Researcher: A phenylalanine, flanked in a helix by a lysine and an arginine, marks this site on the target, a bacterial cytoplasmic protein or one domain of it.

Target sequence: MYRQLSLFSEEDDEEQQERKEIDDIDLNPLFERLAQSKFRSSFYLNAKDQEYIRQKGWKKIEESTREIIAKRLAPAAIPNDGKQTPMRHGIFPPFIAQHATGCCCRNCLEKWHGIPKGKPLTMKEQIYITRVVMEWLHRQY

Starting antibody Fv, numbered sequentially along each chain: VH: EVKLLESGPGLVAPSESLSITCTISGFSIKDHHVSWIRQPPGKGLEWLGVIFVNGNKAFNSLFKSRLSITRDNSKSQVFLEMDSLQTDDTAMYYCAKSGPPMTMDYWGQGTSVTVSS VL: EIVMTQSPKFMSTSIGDRVNITCKATQNVENDVTWYQQKPGQSPQALIFLADDRATGVPARFTGSGSGTDFTLTINNVKSEDLADYFCLQAEGEELTFGSGTKLEIK

Co-folded model of the target and the binder:
Amino acid sequence: MYRQLSLFSEEDDEEQQERKEIDDIDLNPLFERLAQSKFRSSFYLNAKDQEYIRQKGWKKIEESTREIIAKRLAPAAIPNDGKQTPMRHGIFPPFIAQHATGCCCRNCLEKWHGIPKGKPLTMKEQIYITRVVMEWLHRQY
Amino acid sequence: EVKLLESGPGLVAPSESLSITCTISGFSIKDHHVSWIRQPPGKGLEWLGVIFVNGNKAFNSLFKSRLSITRDNSKSQVFLEMDSLQTDDTAMYYCAKSGPPMTMDYWGQGTSVTVSS
Amino acid sequence: EIVMTQSPKFMSTSIGDRVNITCKATQNVENDVTWYQQKPGQSPQALIFLADDRATGVPARFTGSGSGTDFTLTINNVKSEDLADYFCLQAEGEELTFGSGTKLEIK
């Protein structure tokens, strides 16, 4: 009983704790900083992007965002970093959100979010980036 | 094919107002931002402002009190208004397509404006 | 305001030479730098987007490099048609600002 409960709760508790900590972060200061950049503030969702989100649903969008962050952004060394995230409308709205929030490359993550280059993103960092991307999408939708 | 064409008054007296029309074809001003830039004779380029796809505007702070940017989506036109012109406002005035990001990838040919009595 | 300090102001070069034009930003502008070419009597035309991404139709002898605050436009094997003014632009800040320009003359 005790060992069985301990095994099940440790992984769940650690991930749940990280998500709770991330969900409690006030993102308004970040979005206020981003609004001062003409590059970052120029991004928006057009009608095709909104239809994409409507058809896929928010749960699927978040799942796909987590997968893209883990695969394309999390590695310590990324070939052609800064060129792998499309800016084009109607394909995958989280790519636009990555550019709008400074989550499109490792240099941007360091500048806008204080996430150092040169090492893989931790799970906590990936949860944070996913939340930032999803928050921008919700504010634009 | 993307084209932008500026049309302005050519000559303006000091303290008067400037109005320039940018006529656009080959893209929709509902899908791309439009910026205004000027170039005084023999000098560099100065960004004046932008109208975003959602109709919001932003201006260079040095000119903000004197500038207005509007558009007419049905005519595919963007308008620049500038008040209280002085001789140092003499320049070539350009409109340009600005998409995400904010860079100008297509420019009009420009229209020359001379401020002189 | 982010100031883009461009150098040199003037450059005289020979056909076949290699030319470097630099821009230095007062703040980190990431890779959000565009290089423009303005031939005499013409409006500016984009050469390089995002510091190092050549615009469609631009010859491979034009290359861009740099990130953060220091940026370079390199013209290899200069040709007579490269006679122009060259400008950098940053769009990261609250306002877009251009470098002061470089006049390239062919000797």
């Amino acid at each position: 009983m005790y060992r069985q409960l301990s095994l099940f709760s440790e992984e769940d508790d650690e991930e749940q704790q990280e998500r709770k900590e991330i969900d409690d972060i006030d993102l308004n200061p970040l979005f206020e900083r981003l609004a001062q950049s003409k590059f970052r503030s120029s991004f928006y969702l057009n009608a095709k992007d909104q239809e994409y989100i409507r058809q896929k649903g928010w749960k699927k969008i978040e799942e796909s965002t987590r997968e893209i962050i883990a695969k394309r952004l999390a590695p310590a060394a990324i070939p052609n970093d800064g060129k792998q995230t499309p800016m084009r409308h109607g394909i995958f709205p989280p790519f636009i959100a990555q550019h709008a929030t400074g989550c499109c490359c490792r240099n941007c993550l360091e500048k806008w979010h204080g996430i150092p280059k040169g090492k893989p993103l931790t799970m906590k960092e990936q949860i944070y980036i996913t939340r930032v991307v999803m928050e921008w999408l919700h504010r634009q939708y | 094919e993307v084209k932008l064409l500026e049309s302005g008054p050519g000559l303006v007296a000091p303290s008067e107002s400037l109005s320039i029309t940018c006529t656009i074809s080959g893209f929709s001003i509902k899908d791309h931002h439009v910026s205004w830039i000027r170039q005084p004779p023999g000098k560099g380029l100065e960004w004046l402002g932008v109208i975003f796809v959602n109709g919001n505007k932003a201006f260079n702070s040095l000119f903000k009190s004197r500038l207005s940017i509007t558009r007419d989506n049905s005519k595919s036109q963007v308008f620049l208004e500038m008040d209280s012109l002085q001789t140092d406002d003499t320049a070539m005035y350009y409109c340009a397509k600005s998409g995400p990001p904010m860079t100008m990838d297509y420019w009009g040919q420009g229209t020359s404006v001379t401020v002189s009595s | 305001e982010i100031v883009m300090t461009q150098s040199p102001k003037f450059m005289s070069t020979s056909i076949g030479d290699r030319v470097n034009i630099t821009c230095k930003a007062t703040q980190n502008v990431e890779n959000d730098v565009t290089w423009y070419q303005q031939k005499p009597g013409q409006s500016p035309q984009a050469l390089i987007f995002l510091a190092d991404d050549r615009a469609t139709g631009v010859p491979a002898r034009f290359t861009g490099s740099g990130s953060g605050t220091d940026f370079t436009l390199t013209i290899n094997n200069v040709k007579s048609e490269d006679l122009a003014d060259y400008f950098c632009l940053q769009a990261e800040g609250e306002e877009l600002t251009f470098g002061s320009g470089t006049k390239l003359e062919i000797k």

Modeller: That is target Phe39, between Lys38 and Arg40. All structures and outcomes here are computed predictions, untested by experiment.

Researcher: If I introduce heavy-chain Ala58Ser, does predicted binding go down?

Modeller: No, it goes up. In CDR-H2, alanine merely rests against target Lys38, whereas serine hydrogen-bonds to it. A small hydroxyl seems to suit that charged neighbour. This becomes the baseline.

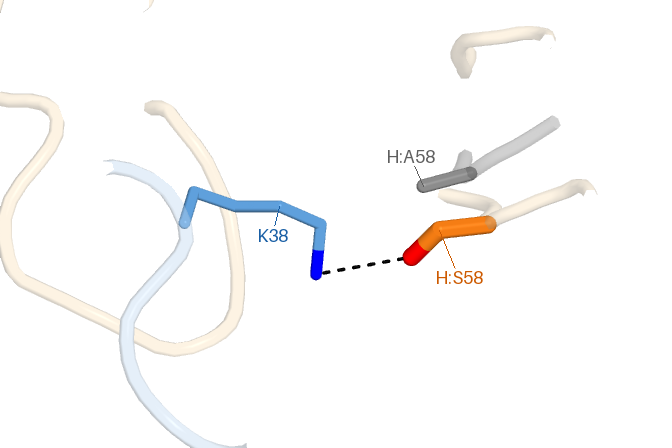
Heavy-chain Ala58Ser beside target Lys38, with the old side chain gray, the new one orange and target residues blue. In every panel, a dashed line is a polar contact in that particular model; the description keeps to bonds found in a majority of the models.

Researcher: Explain what light-chain Glu92Asp does.

Modeller: It enhances predicted binding and is carried forward. This CDR-L3 residue keeps its salt bridge to target Lys111 and its backbone hydrogen bond to Ser37, but loses a second bond to Ser37. The contacts don't explain the gain, though a shorter acid may be cheaper to immobilise.

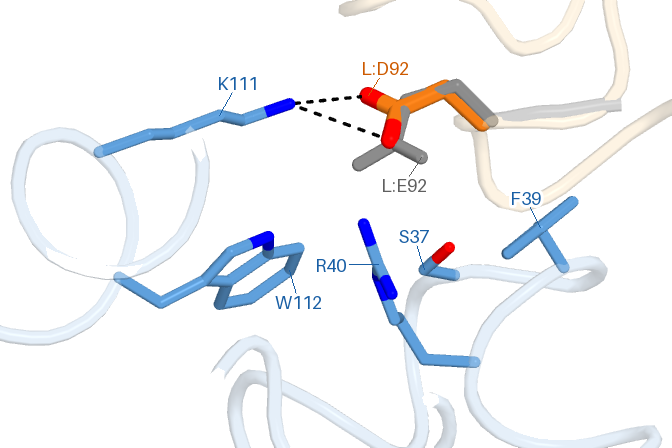
Light-chain Glu92Asp with target Ser37, Arg40 and Lys111.

Researcher: Claim: light-chain Asp32Glu and the baseline bind about equally. True or false?

Modeller: False; the variant is predicted to bind better and becomes the baseline. This CDR-L1 residue still lies against target Phe39, and the extra methylene apparently brings its acid within salt-bridging reach of Arg40. Heavy-chain Met102 also gains a backbone hydrogen bond to target Ser42.

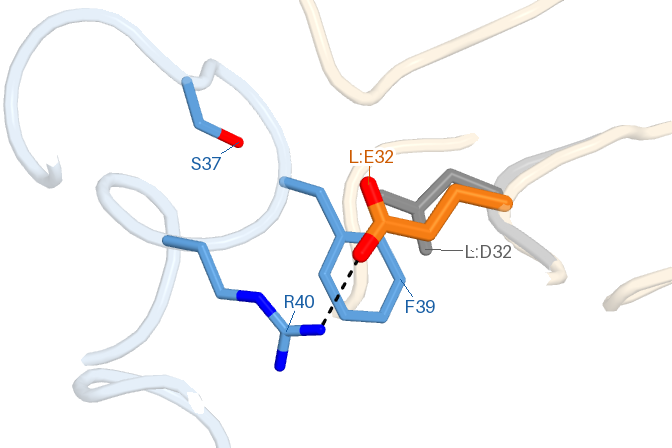
Light-chain Asp32Glu with target Phe39 and Arg40.

Researcher: Estimate whether light-chain Glu32Tyr improves, impairs or maintains binding.

Modeller: It likely impairs it severely, so Glu32 stays. Tyrosine touches target Phe39 and hydrogen-bonds to Arg40, but cannot form the salt bridge. Its bulk may also disturb CDR-H3, which loses contacts with target Ser42 and Met87.

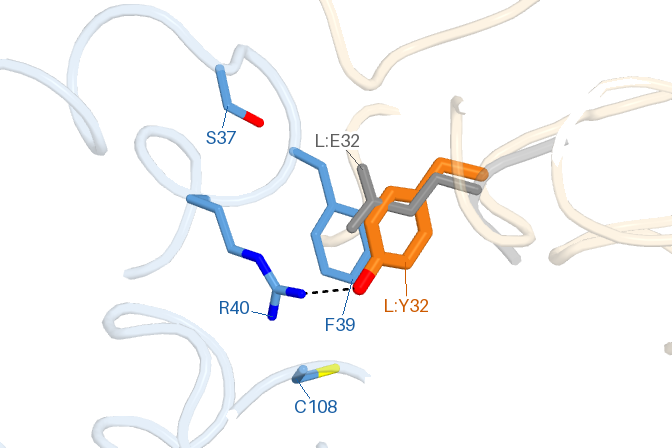
Light-chain Glu32Tyr with target Phe39 and Arg40.

Researcher: Does heavy-chain Pro100Val make a better or a worse binder?

Modeller: A much worse one, by prediction, and it is dropped. This CDR-H3 proline nestles against target Ser42, Phe43 and Tyr44, while valine only grazes Met87. Heavy-chain Met102 loses its bond to Ser42 too. The proline ring probably holds the loop in shape.

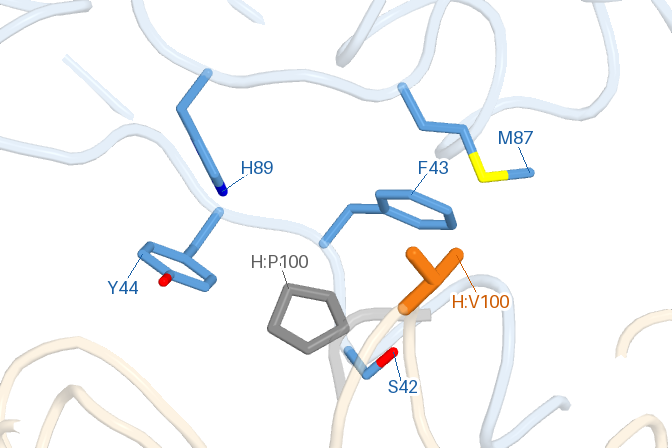
Heavy-chain Pro100Val with target Ser42, Phe43, Tyr44 and Met87.

Researcher: Classify light-chain Leu50Phe as enhancing, neutral or detrimental.

Modeller: Strongly detrimental to predicted affinity, so the baseline stands. In CDR-L2, leucine fits against hydrophobic target Phe39 and Met87. With phenylalanine, the antibody cannot be placed reliably. The rigid ring may be too large for the space.

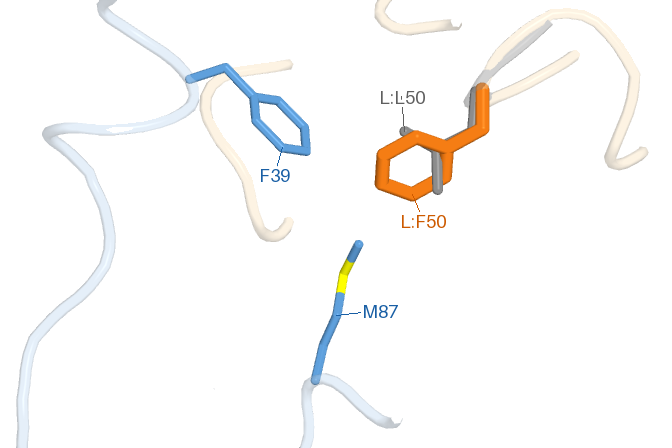
Light-chain Leu50Phe, overlaid on the baseline pose, with target Phe39 and Met87.

Researcher: And with light-chain Leu50Asp, does binding go down?

Modeller: Yes, it is predicted to drop sharply, and leucine stays. Again no dependable binding arrangement emerges. Aspartate would replace a greasy contact with a charge beside target Phe39 and Met87, neither of which can compensate it.

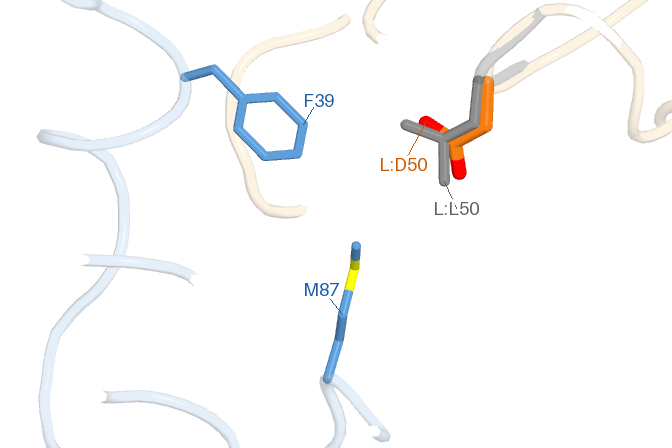
Light-chain Leu50Asp, overlaid on the baseline pose, with target Phe39 and Met87.

Researcher: What does heavy-chain Pro100Ser do?

Modeller: It greatly impairs modelled binding and is set aside. Serine hydrogen-bonds to target His99, but proline's contacts with Ser42, Phe43 and Tyr44 vanish, as does heavy-chain Met102's bond to Ser42. With both polar and hydrophobic replacements faring badly, proline's shape seems to be what matters.

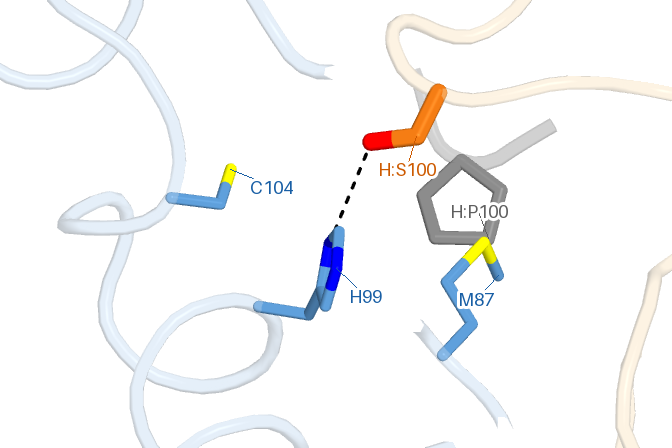
Heavy-chain Pro100Ser, with the baseline overlaid on the new pose, near target Met87 and His99.

Researcher: True or false: light-chain Glu30Asn binds about as well as the baseline?

Modeller: False; it is predicted to bind better and becomes the baseline. The CDR-L1 glutamate forms salt bridges with target Arg40 and Lys111 and a hydrogen bond with Trp112. Asparagine only brushes those residues and Cys108, so the contacts don't account for the improvement. Perhaps it eases crowding of negative charge near light-chain Glu32 and Asp92.

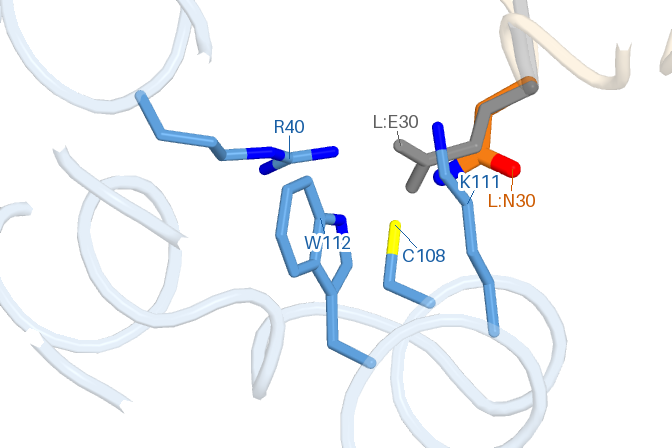
Light-chain Glu30Asn with target Arg40, Cys108, Lys111 and Trp112.

Researcher: What is your estimate for light-chain Asn30Phe?

Modeller: It likely impairs binding badly, so Asn30 remains. Phenylalanine trades those light contacts for a firmer one with target Lys111, but light-chain Asn28 loses its backbone bond to that lysine, and CDR-H3 loses contacts with target Ser42 and Phe43. The ring may nudge the antibody out of position.

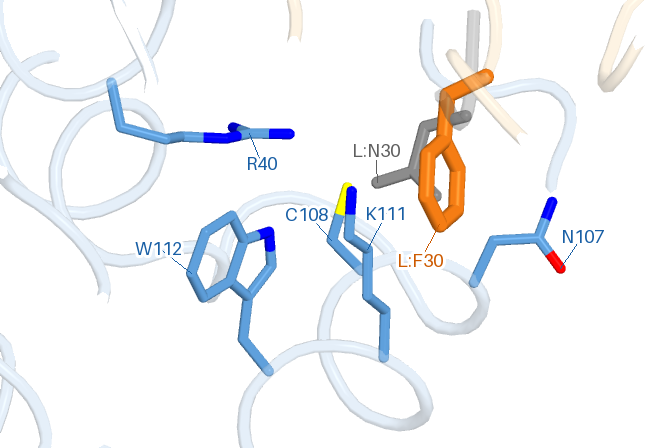
Light-chain Asn30Phe with target Arg40, Lys111 and Trp112.

Researcher: Is light-chain Gly93Ser a better or a worse binder?

Modeller: Far worse in the prediction, and it is not kept. This CDR-L3 glycine makes a backbone-to-backbone hydrogen bond with target Lys38, while the serine variant has no trustworthy placement. That close approach may need glycine's flexibility or its lack of a side chain.

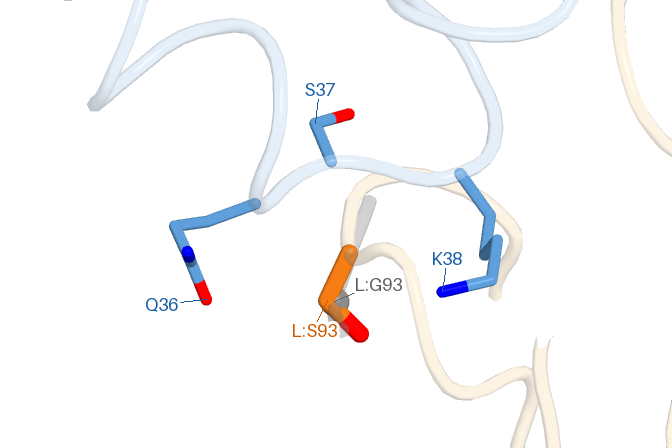
Light-chain Gly93Ser, overlaid on the baseline pose, with target Gln36, Ser37 and Lys38.

Researcher: How would you classify heavy-chain Asp31Ser?

Modeller: Highly detrimental to computed affinity, so Asp31 stays. This CDR-H1 residue hydrogen-bonds to target Tyr44 through its backbone. Serine could in principle do the same, yet the complex becomes uncertain. The contacts leave this unexplained.

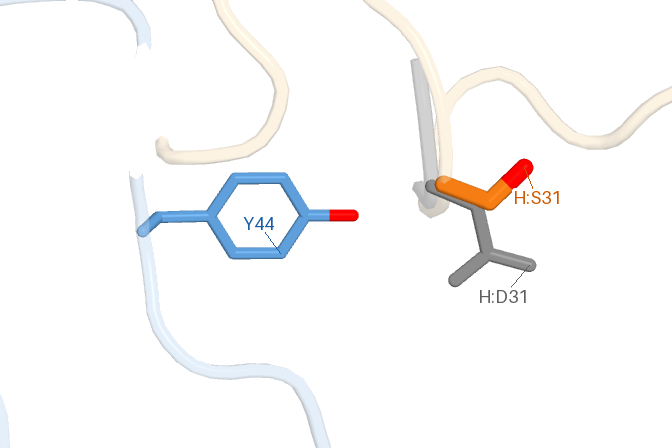
Heavy-chain Asp31Ser, overlaid on the baseline pose, with target Tyr44.

Researcher: If I introduce light-chain Leu50Glu, does binding fall?

Modeller: Yes, steeply in the prediction, and the baseline holds. The antibody docks differently, with glutamate leaving target Phe39 and Met87 to hydrogen-bond with Ser37 and the Lys38 backbone. Taken with phenylalanine and aspartate, this suggests the position needs both leucine's size and its hydrophobicity.

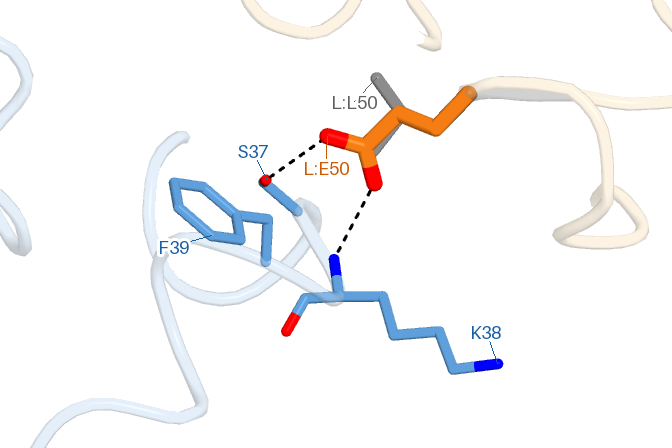
Light-chain Leu50Glu, with the baseline overlaid on the new pose, near target Ser37, Lys38 and Phe39.

Researcher: Explain the effect of light-chain Glu32Trp.

Modeller: It impairs predicted binding heavily and is discarded. Tryptophan keeps contact with target Phe39 and reaches Met87 and His99, but gives up the Arg40 salt bridge. Heavy-chain contacts shift too, with Pro100 leaving target Ser42 and Pro101 leaving Phe43. As with tyrosine, aromatic bulk seems a poor substitute for a well-placed charge.

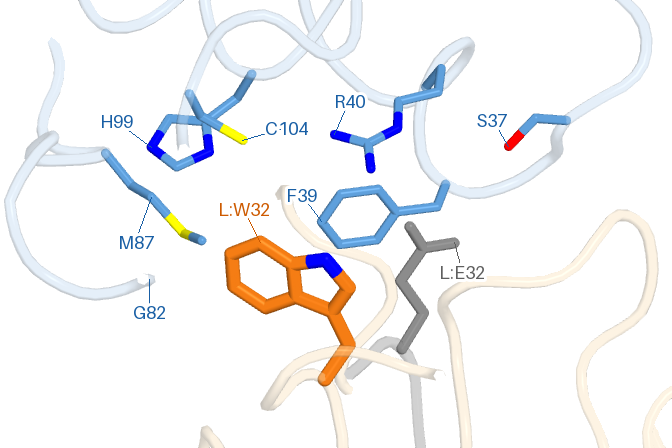
Light-chain Glu32Trp with target Phe39, Arg40, Met87 and His99.

Researcher: Claim: light-chain Glu94Leu matches the baseline. True or false?

Modeller: False; it is predicted to bind worse, so Glu94 stays. The CDR-L3 glutamate lies against target Gln36, and its backbone hydrogen-bonds to Gln36 and Lys38. Leucine sits by target Glu110 and Lys111 instead, and heavy-chain Trp47 and Phe52 lose touch with Lys38. A polar side chain may help keep this loop aligned.

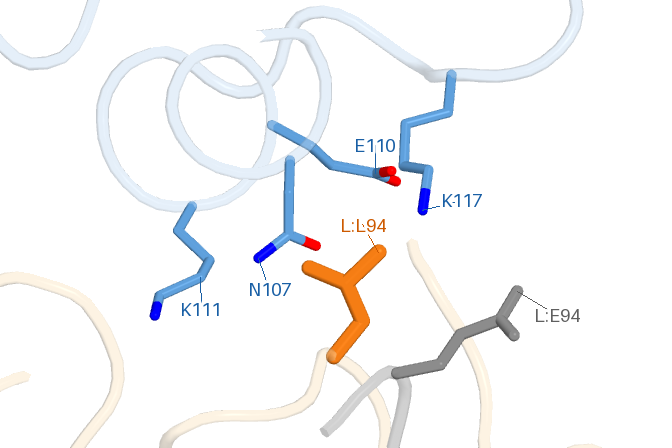
Light-chain Glu94Leu, with the baseline overlaid on the new pose, near target Glu110 and Lys111.

Researcher: Which design comes out best?

Modeller: The one carrying heavy-chain Ala58Ser and light-chain Glu30Asn + Asp32Glu + Glu92Asp. It is predicted to bind far better than the start, with a confidently modelled interface.

Its sequence: VH: EVKLLESGPGLVAPSESLSITCTISGFSIKDHHVSWIRQPPGKGLEWLGVIFVNGNKSFNSLFKSRLSITRDNSKSQVFLEMDSLQTDDTAMYYCAKSGPPMTMDYWGQGTSVTVSS VL: EIVMTQSPKFMSTSIGDRVNITCKATQNVNNEVTWYQQKPGQSPQALIFLADDRATGVPARFTGSGSGTDFTLTINNVKSEDLADYFCLQADGEELTFGSGTKLEIK

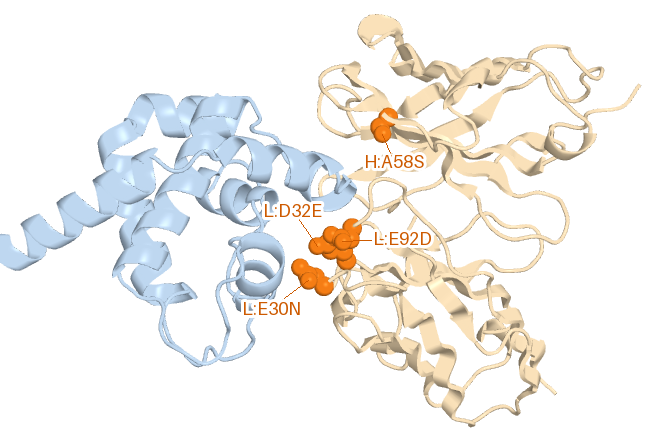
The final complex, with the target pale blue, the antibody pale orange and the mutated side chains as orange spheres.

Researcher: What does this target want from a binder?

Modeller: The predictions favor a snug hydrophobic fit bordered by well-placed polar groups. Target Phe39 and Met87 suit light-chain Leu50 and heavy-chain Pro101, while target Ser42, Phe43 and Tyr44 suit heavy-chain Pro100. Light-chain residues 91 to 94 bond through their backbone to target Gln36 through Phe39, with glycine preferred at 93 and glutamate at 94.

Around that core, the favored partners are heavy-chain Ser58 for target Lys38, light-chain Glu32 for Arg40 and light-chain Asp92 for Lys111. Light-chain position 30 does best with small, neutral asparagine, and heavy-chain Asp31 is worth keeping beside target Tyr44.

The predictions discourage aromatic rings at light-chain 30, 32 and 50, acids at light-chain 50, and replacing heavy-chain Pro100 or light-chain Gly93. An added contact seems to help only when the surrounding interface stays in place.